The target was a response regulator from Desulfosarcina sp., possibly a single domain of it.

Target sequence: MEDQPMVMHSKASILVVDDEELIRNLVCLMLSKLGYKPTSARHAIEALNCIKHDDGFQLVLTDINMPIINGWQFALRVKALKPCLPIVALTGESPDGILPRLTGSGISHALFKPIQMNSLGNALSSILESTTDTYTIECVASGDKDISFKYI

Starting minibinder sequence: QSEREEFAELMLEAVRQYAEKYPSPESPDKILRVVRSYMGNGLSEEFRERFLRRIERLLRELREQR

Backbone model:
């Protein structure tokens, strides 16, 4: 019965979206070393198809500067499909250009390149635990009207 | 230190996988540009320059295996 030490947090399924394959590979390697289950997508349309065909993703980690459909546009599309799926940016842009735009964007957190494995692990663990606990607590405290935090 | 070296090893692994998948003569220059862009100014210049030399050496070794 103790054969499953890597429980939900360590095996969380994460969708990685970045048009630069080298960086996408790096991020997937880091996530695997951290105990997560990464799936990669080359652009927003591929990522949306992944989300439509797999209900198991617990977080989306996306670049912002992508051609055709950028990460801001992509996040809105994801939220239309899965309102409770956390979306985290991993961007090379400066915090000054990114952080003011997060409110209302569908992206809840931003991480900035270059990110190293311990920093990535700490951030994702905090976001995944905060999303679960925070949404549950806020829903109970604010009643039954907040549909954005339900985990199913 | 230890976290920077782990980052370096993972990046070298990612570079190796990419270069093996795309054995194009243009890949080394593209790889170096992408890595430099990713690192930006977030790491010390000394580490960046030393790390880029490690990548160049890896790319040369892979090319010689062809």
């Amino acid at each position: 019965m103790e054969d499953q030490p890597m429980v939900m947090h360590s095996k969380a399924s994460i969708l990685v979206v970045d048009d630069e394959e080298l960086i996408r590979n790096l991020v997937c390697l880091m996530l695997s070393k951290l105990g997560y289950k990464p799936t990669s997508a080359r652009h927003a349309i591929e990522a949306l198809n992944c989300i439509k065909h797999d209900d198991g993703f617990q977080l989306v980690l996306t670049d912002i500067n992508m051609p055709i459909i950028n990460g801001w546009q992509f996040a809105l599309r994801v939220k239309a499909l899965k309102p409770c799926l956390p979306i985290v940016a991993l961007t090379g842009e400066s915090p000054d250009g990114i952080l003011p735009r997060l409110t209302g964007s569908g992206i809840s957190h931003a991480l900035f390149k270059p990110i190293q494995m311990n920093s990535l692990g700490n951030a994702l663990s905090s976001i995944l635990e905060s999303t679960t606990d925070t949404y549950t607590i806020e829903c109970v405290a604010s009643g039954d009207k907040d549909i954005s935090f339900k985990y199913i | 230190q230890s976290e920077r070296e782990e980052f370096a090893e993972l990046m070298l692994e990612a570079v190796r996988q990419y270069a093996e998948k795309y054995p194009s003569p243009e890949s080394p220059d593209k790889i170096l540009r992408v890595v430099r862009s990713y690192m930006g100014n977030g790491l010390s210049e000394e580490f960046r320059e030393r790390f880029l030399r490690r990548i160049e050496r890896l790319l040369r070794e892979l090319r010689e295996q062809r």

All structures and binding effects described here were predicted from computer models of the interface, not measured.

## Variant 1: M39V

Predicted binding to the target after M39V was about unchanged. Both methionine and valine at this position in the binder's second helix only grazed target Pro114, so there was probably little to lose. The starting design remained the best so far.

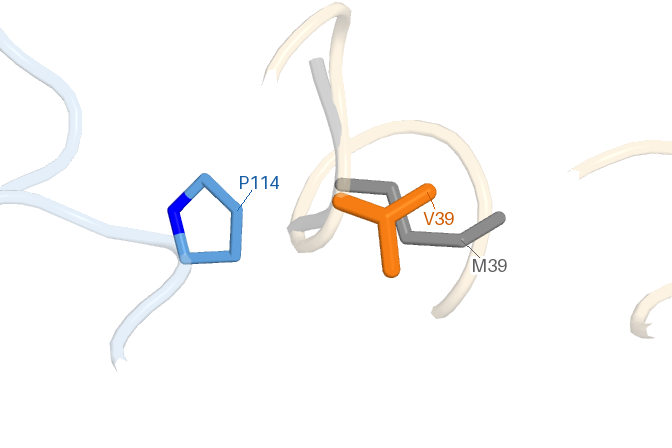
M39V beside target Pro114, with the old side chain gray, the new one orange and the target's residues blue. Throughout, dashed lines are the polar contacts of just the one model drawn; the description keeps to bonds found in a majority of the models.

## Variant 2: L10Y+Y38H

L10Y+Y38H was predicted to leave the binder far less able to bind. In its first helix, Tyr10 kept leucine's contact with target Met30 and also reached Lys33 and Met117. In its second, His38 still met target Ile23 and Lys113, but lost tyrosine's contacts with Leu26 and Pro114 and its hydrogen bond to the Ile115 backbone. Either mutation could have been responsible.

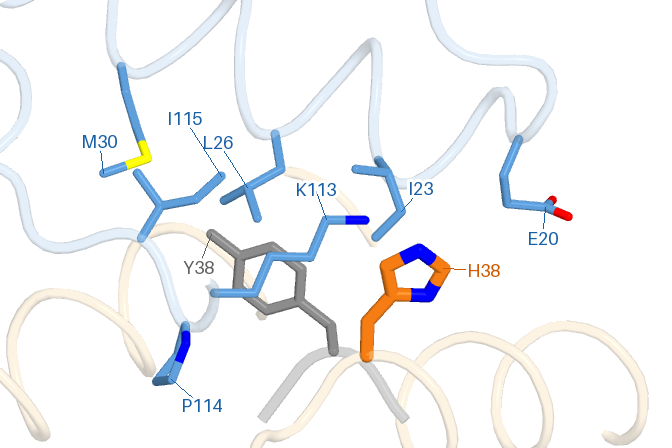
Y38H among target residues including Ile23, Leu26, Lys113, Pro114 and Ile115.

## Variant 3: M39Y

Here M39Y was examined, and it greatly diminished computed binding. Binder Tyr39 brushed target Pro114 as methionine had, while binder Phe7 gained contact with target Leu26. These contacts did not explain the loss, though a bulky ring may have fitted poorly where methionine and valine were tolerated.

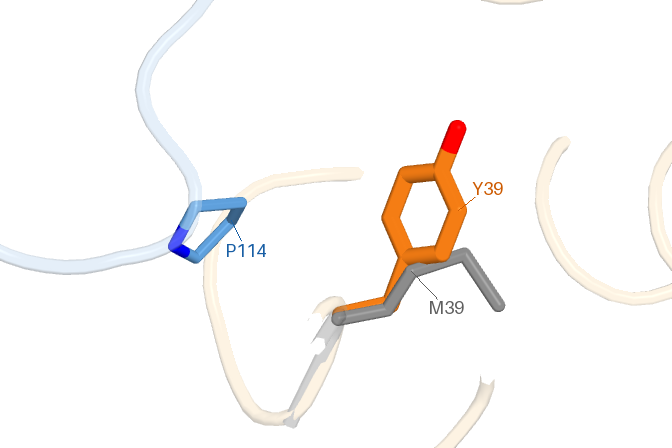
M39Y beside target Pro114.

## Variant 4: Y38W

Modelled binding after Y38W was reduced. Binder Trp38 still lay against target Ile23, Leu26, Lys113 and Pro114, but the hydrogen bond to the Ile115 backbone disappeared, as did binder Phe7's contact with target Gln116. This suggested that tyrosine's hydroxyl offered something a larger ring could not replace.

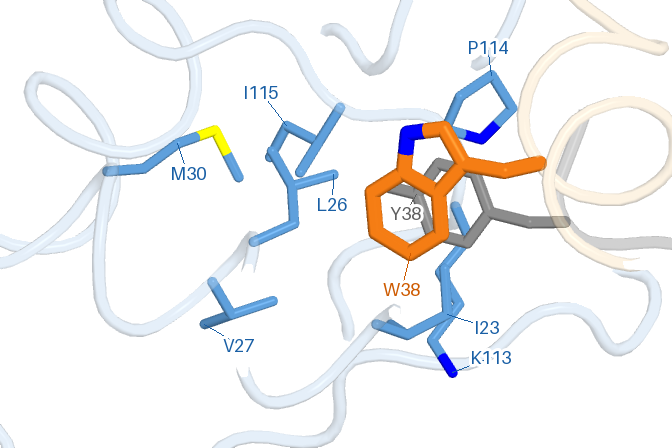
Y38W among target residues including Ile23, Leu26, Lys113, Pro114 and Ile115.

## Variant 5: E3A

The E3A variant was expected to bind about as well as the starting design. Glu3, early in the binder's first helix, had rested against target Gln116 and Asn118, which the short alanine hardly reached. Those contacts apparently contributed little.

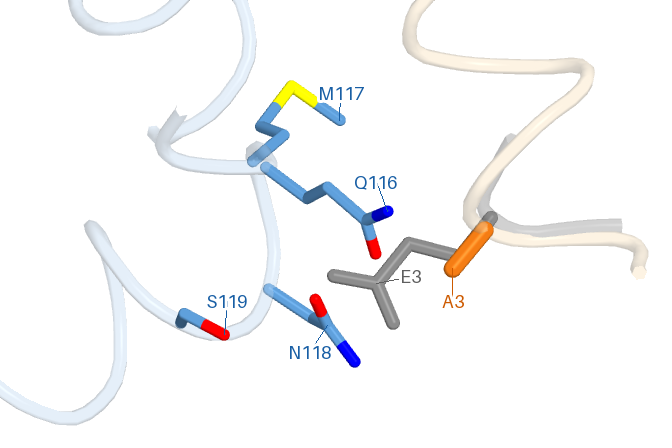
E3A near target Gln116, Met117, Asn118 and Ser119.

## Variant 6: R4K+L10E

When R4K+L10E was examined, predicted binding fell sharply. The binder could not be placed reliably, leaving no new contacts to inspect. Previously, its Arg4 had skimmed target Gln116 and its Leu10 had packed against target Met30. A charge beside that nonpolar methionine was a plausible cause, although the mutations were not separated.

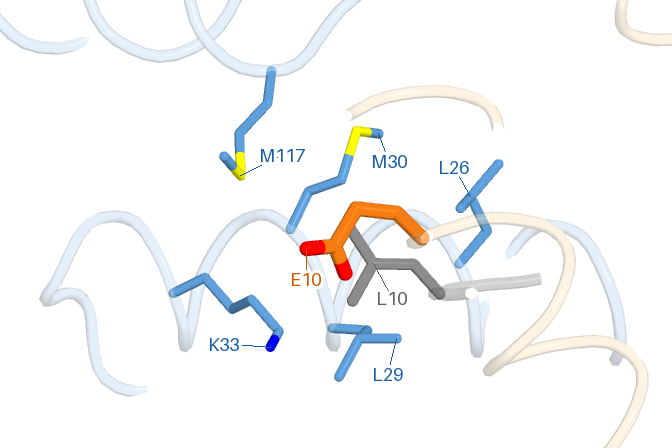
L10E with target Leu26, Leu29, Met30, Lys33 and Met117.

## Variant 7: A14R+I31Y

Computed binding after A14R+I31Y was greatly reduced, and no trustworthy arrangement of the complex emerged. Binder Ala14, in the first helix, had sat against target Asn25 and Leu26, while binder Ile31, in the second, had just reached target Leu22. Both replacements were larger, so either may have crowded the interface or the binder's own core.

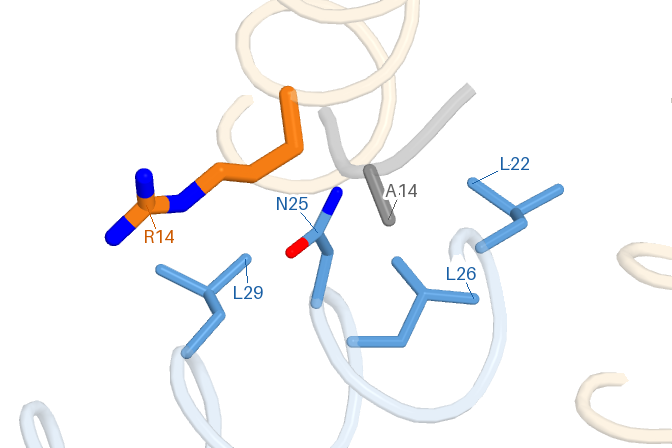
A14R with target Leu22, Asn25, Leu26 and Leu29.

## Variant 8: I31V+V34L

I31V+V34L was predicted to make the binder much less able to bind. Its position 31 stayed in marginal contact with target Leu22. A helical turn away, binder Leu34 kept valine's contacts with target Glu20 and Leu22 but lost Ile23. Both mutations preserved nonpolar character, which pointed to shape as the problem.

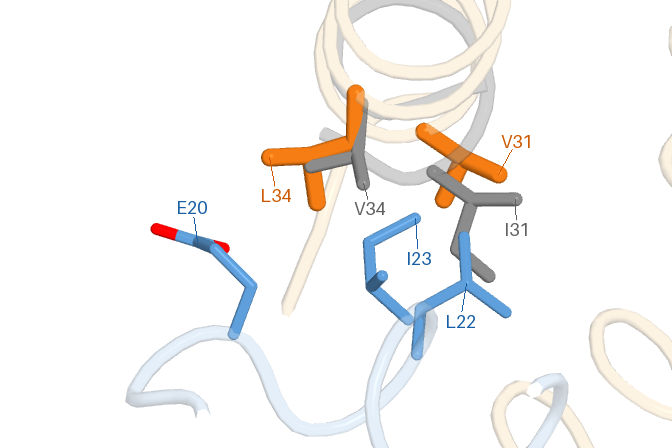
I31V+V34L near target Glu20, Leu22 and Ile23.

## Variant 9: I31R

I31R was examined next and severely diminished modelled binding, leaving the binder's placement uncertain. Because binder Ile31 had made only glancing contact with target Leu22, its main role may have been to pack the binder's helices together, a job ill suited to a charged arginine.

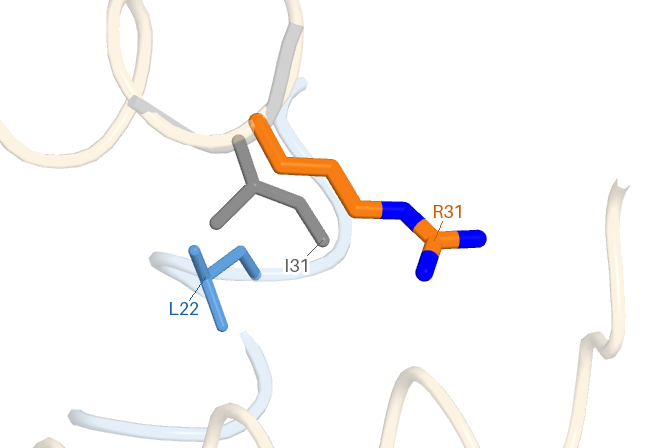
I31R with target Leu22.

## Variant 10: E3P+L10H

Predicted binding after E3P+L10H was reduced. Binder Pro3 lost contact with target Asn118 and scarcely reached Gln116. Binder His10 kept the contact with target Met30 and added Lys33 and Met117, but a polar ring may have suited the methionines less than leucine did. The starting design was still the best so far.

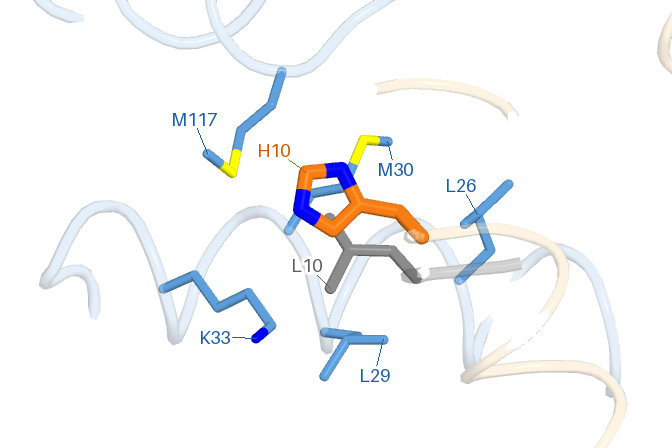
L10H near target Leu26, Leu29, Met30, Lys33 and Met117.

## Variant 11: E13Q+K30R

E13Q+K30R was expected to leave the binder better able to bind. In its first helix, Gln13 lay against target Leu29 as glutamate had, but without putting a charge beside that nonpolar residue. In its second, Arg30 formed a salt bridge with target Glu20, whereas lysine had made no lasting contact. Either change could have helped, and both were carried forward in the new best design so far.

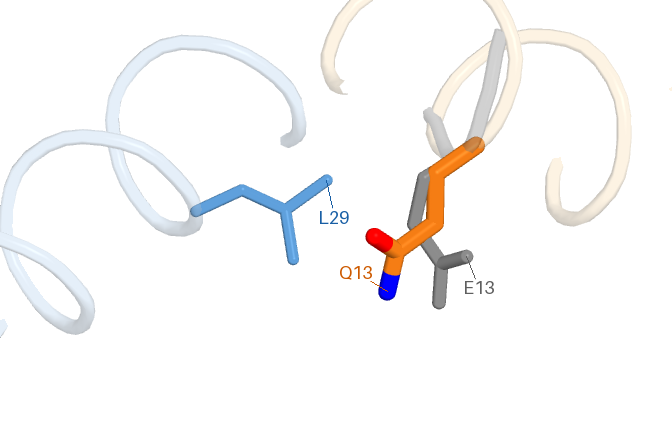
E13Q beside target Leu29.

## Variant 12: E3T+V35I

Here E3T+V35I was examined, and computed binding fell below that of the best design so far. Binder Thr3 still touched target Asn118, but lost Gln116 and the hydrogen bond that Glu3 now made to the Asn118 backbone. In the binder's second helix, Ile35 pressed against target Leu22, which valine had only brushed. Closer contact did not ensure a better fit, though neither mutation was tested alone.

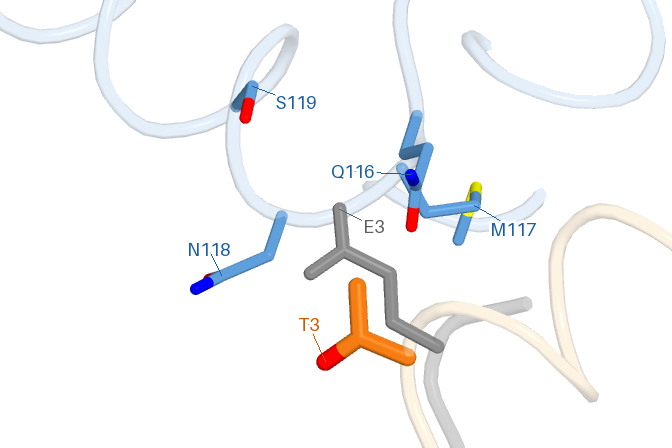
E3T near target Gln116, Met117, Asn118 and Ser119.

## Variant 13: Q13E+Q17I

Modelled binding after Q13E+Q17I was reduced. Binder Glu13 kept the contact with target Leu29. A turn further along, binder Ile17 grazed target Leu29, as glutamine had, and also Asn25. The result was consistent with a preference for a neutral residue at position 13, but Q17I could also have been responsible.

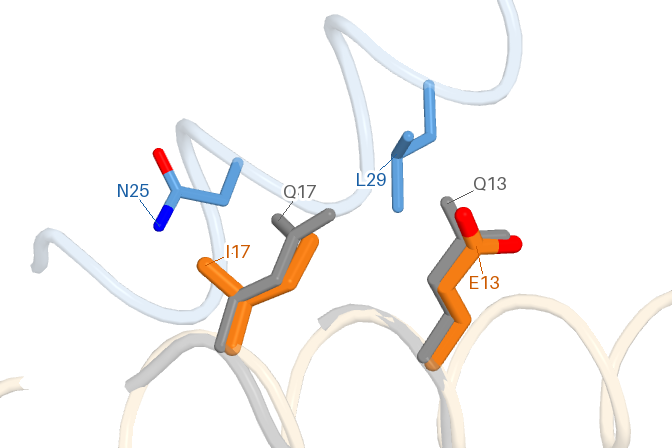
Q13E+Q17I near target Asn25 and Leu29.

## Variant 14: L10Y

The L10Y variant was predicted to be less able to bind. In the best design so far, binder Leu10 nestled against target Met30 and Met117, whereas Tyr10 traded Met30 for Lys33. This single mutation suggested that a compact aliphatic side chain fitted the methionines better than a long ring with a polar tip.

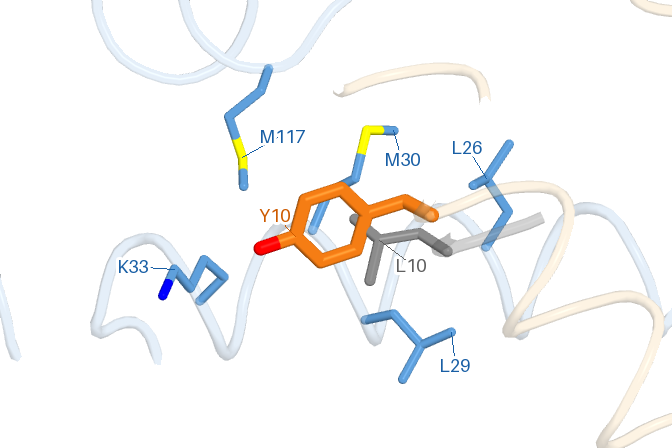
L10Y near target Leu26, Leu29, Met30, Lys33 and Met117.

## Variant 15: E6R+L43S

When E6R+L43S was examined, expected binding was diminished. Glu6, in the binder's first helix, had formed a salt bridge with target Lys33 and touched Met117. Arginine reversed the charge, lost the bridge and only skimmed target Met117 and Asn118. In a binder loop, the small, polar Ser43 gave up most of leucine's contact with target Pro114. Either loss could have mattered.

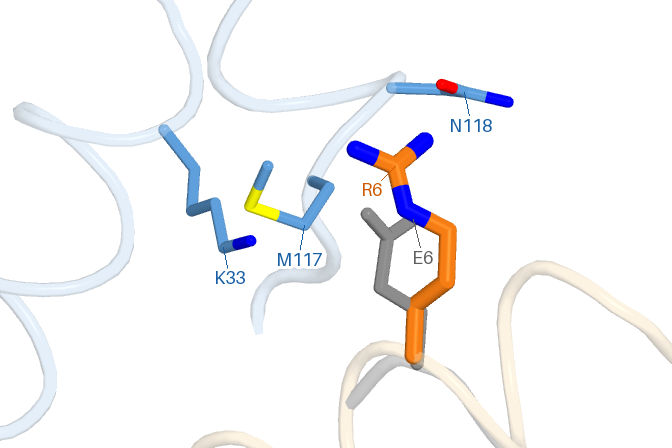
E6R near target Lys33, Met117 and Asn118.

## Variant 16: E3P

Computed binding after E3P was about unchanged, and the mutation was not kept. Binder Pro3 stayed against target Asn118 but lost the hydrogen bond to its backbone and the contact with target Gln116. Proline is often tolerated at the start of a helix, and its tolerance here made L10H the likelier cause of the decline with E3P+L10H.

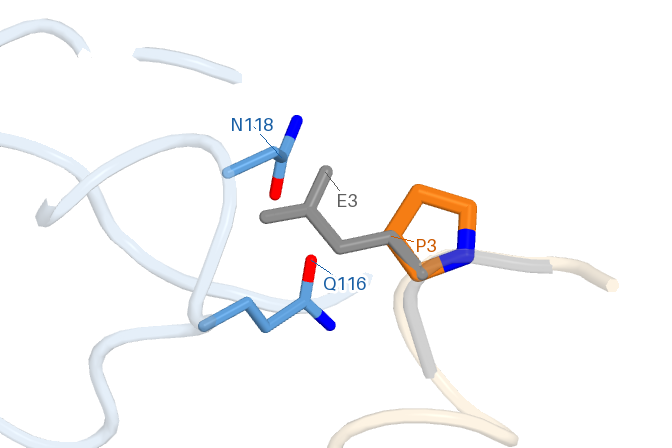
E3P near target Gln116 and Asn118, with the old binder laid onto the new pose.

## Variant 17: L43F

L43F was predicted to leave the binder better able to bind. Leu43 in the binder's loop had rested on target Pro114, and phenylalanine kept that contact while extending to Gln116 and Gly143. Its broad, flat ring probably covered these target loops more fully. The mutation joined E13Q+K30R in the best design so far.

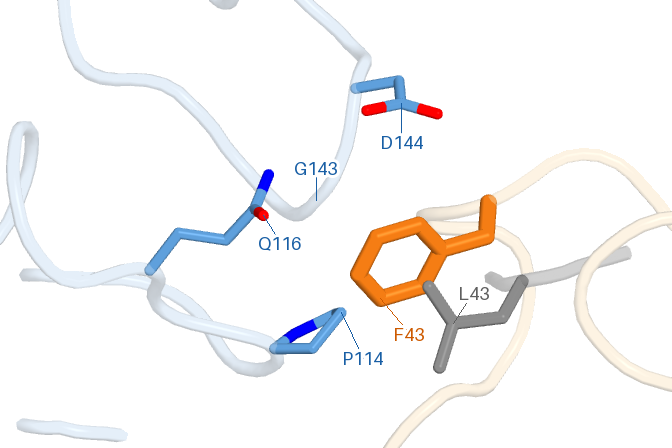
L43F near target Pro114, Gln116, Gly143 and Asp144.

## Variant 18: E56R

Here E56R was examined, and modelled binding was essentially unaffected. Neither side chain at this position in the binder's third helix made lasting contact with the target, which probably explained why reversing the charge mattered so little. The mutation was not kept.

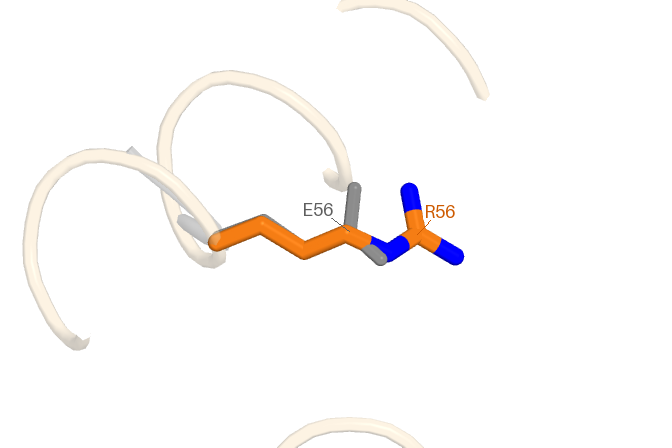
E56R, with no target residue close enough to be drawn.

## Variant 19: L10Y+Y38H

Predicted binding after L10Y+Y38H, now applied to the best design so far, was reduced. This time binder His38 kept tyrosine's contacts, including the hydrogen bond to the target Ile115 backbone, and also packed against that residue. Binder Tyr10 added target Leu29 to leucine's contacts with Met30, Lys33 and Met117. However, binder Phe7 lost target Met30, and binder Glu3 lost its hydrogen bond to target Asn118. Since L10Y alone had been unfavorable, the decline could not be assigned to histidine.

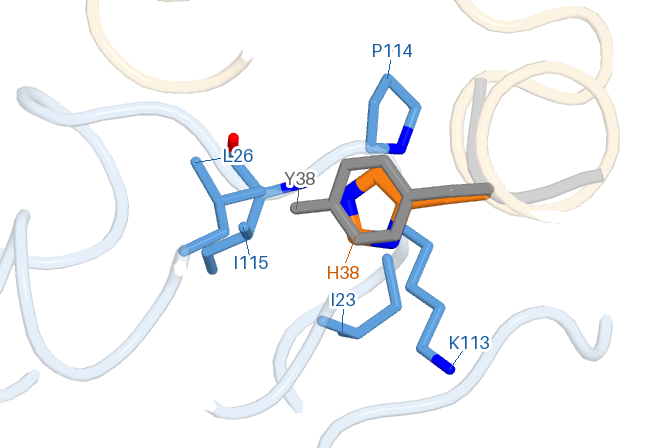
Y38H among target Ile23, Leu26, Lys113, Pro114 and Ile115.

## What the predictions favored

The best design overall carried E13Q+K30R+L43F. It was predicted to bind far better than the starting design, with a confidently modelled interface.

Final sequence: QSEREEFAELMLQAVRQYAEKYPSPESPDRILRVVRSYMGNGFSEEFRERFLRRIERLLRELREQR

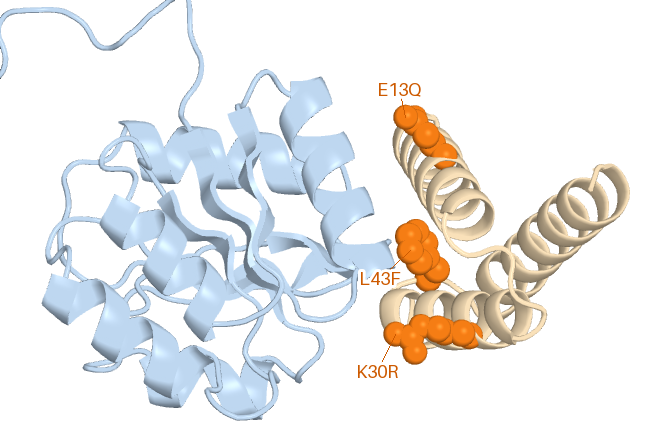
The final complex, with the target pale blue, the binder pale orange and the side chains changed by E13Q+K30R+L43F as orange spheres.

The predictions favored a largely nonpolar binder face against the target helix bearing Leu22, Ile23, Leu26 and Met30. On the binder, that meant leucine at position 10 and tyrosine at 38, whose ring packed against the target while it hydrogen-bonded to the Ile115 backbone. Nonpolar isoleucine suited position 31. A small Ala14 and a branched Val34 also seemed worth keeping, although each was changed only in a pair.

Around this center, the models favored an aromatic ring at binder position 43, over target Pro114, Gln116 and Gly143. They also favored the binder's neutral Gln13 and positive Arg30 in combination, facing target Leu29 and Glu20 respectively. Binder positions 3 and 56 tolerated some change without benefit. The changes to avoid were charged residues or polar rings at 10, arginine at 31, tryptophan at 38 and tyrosine at 39.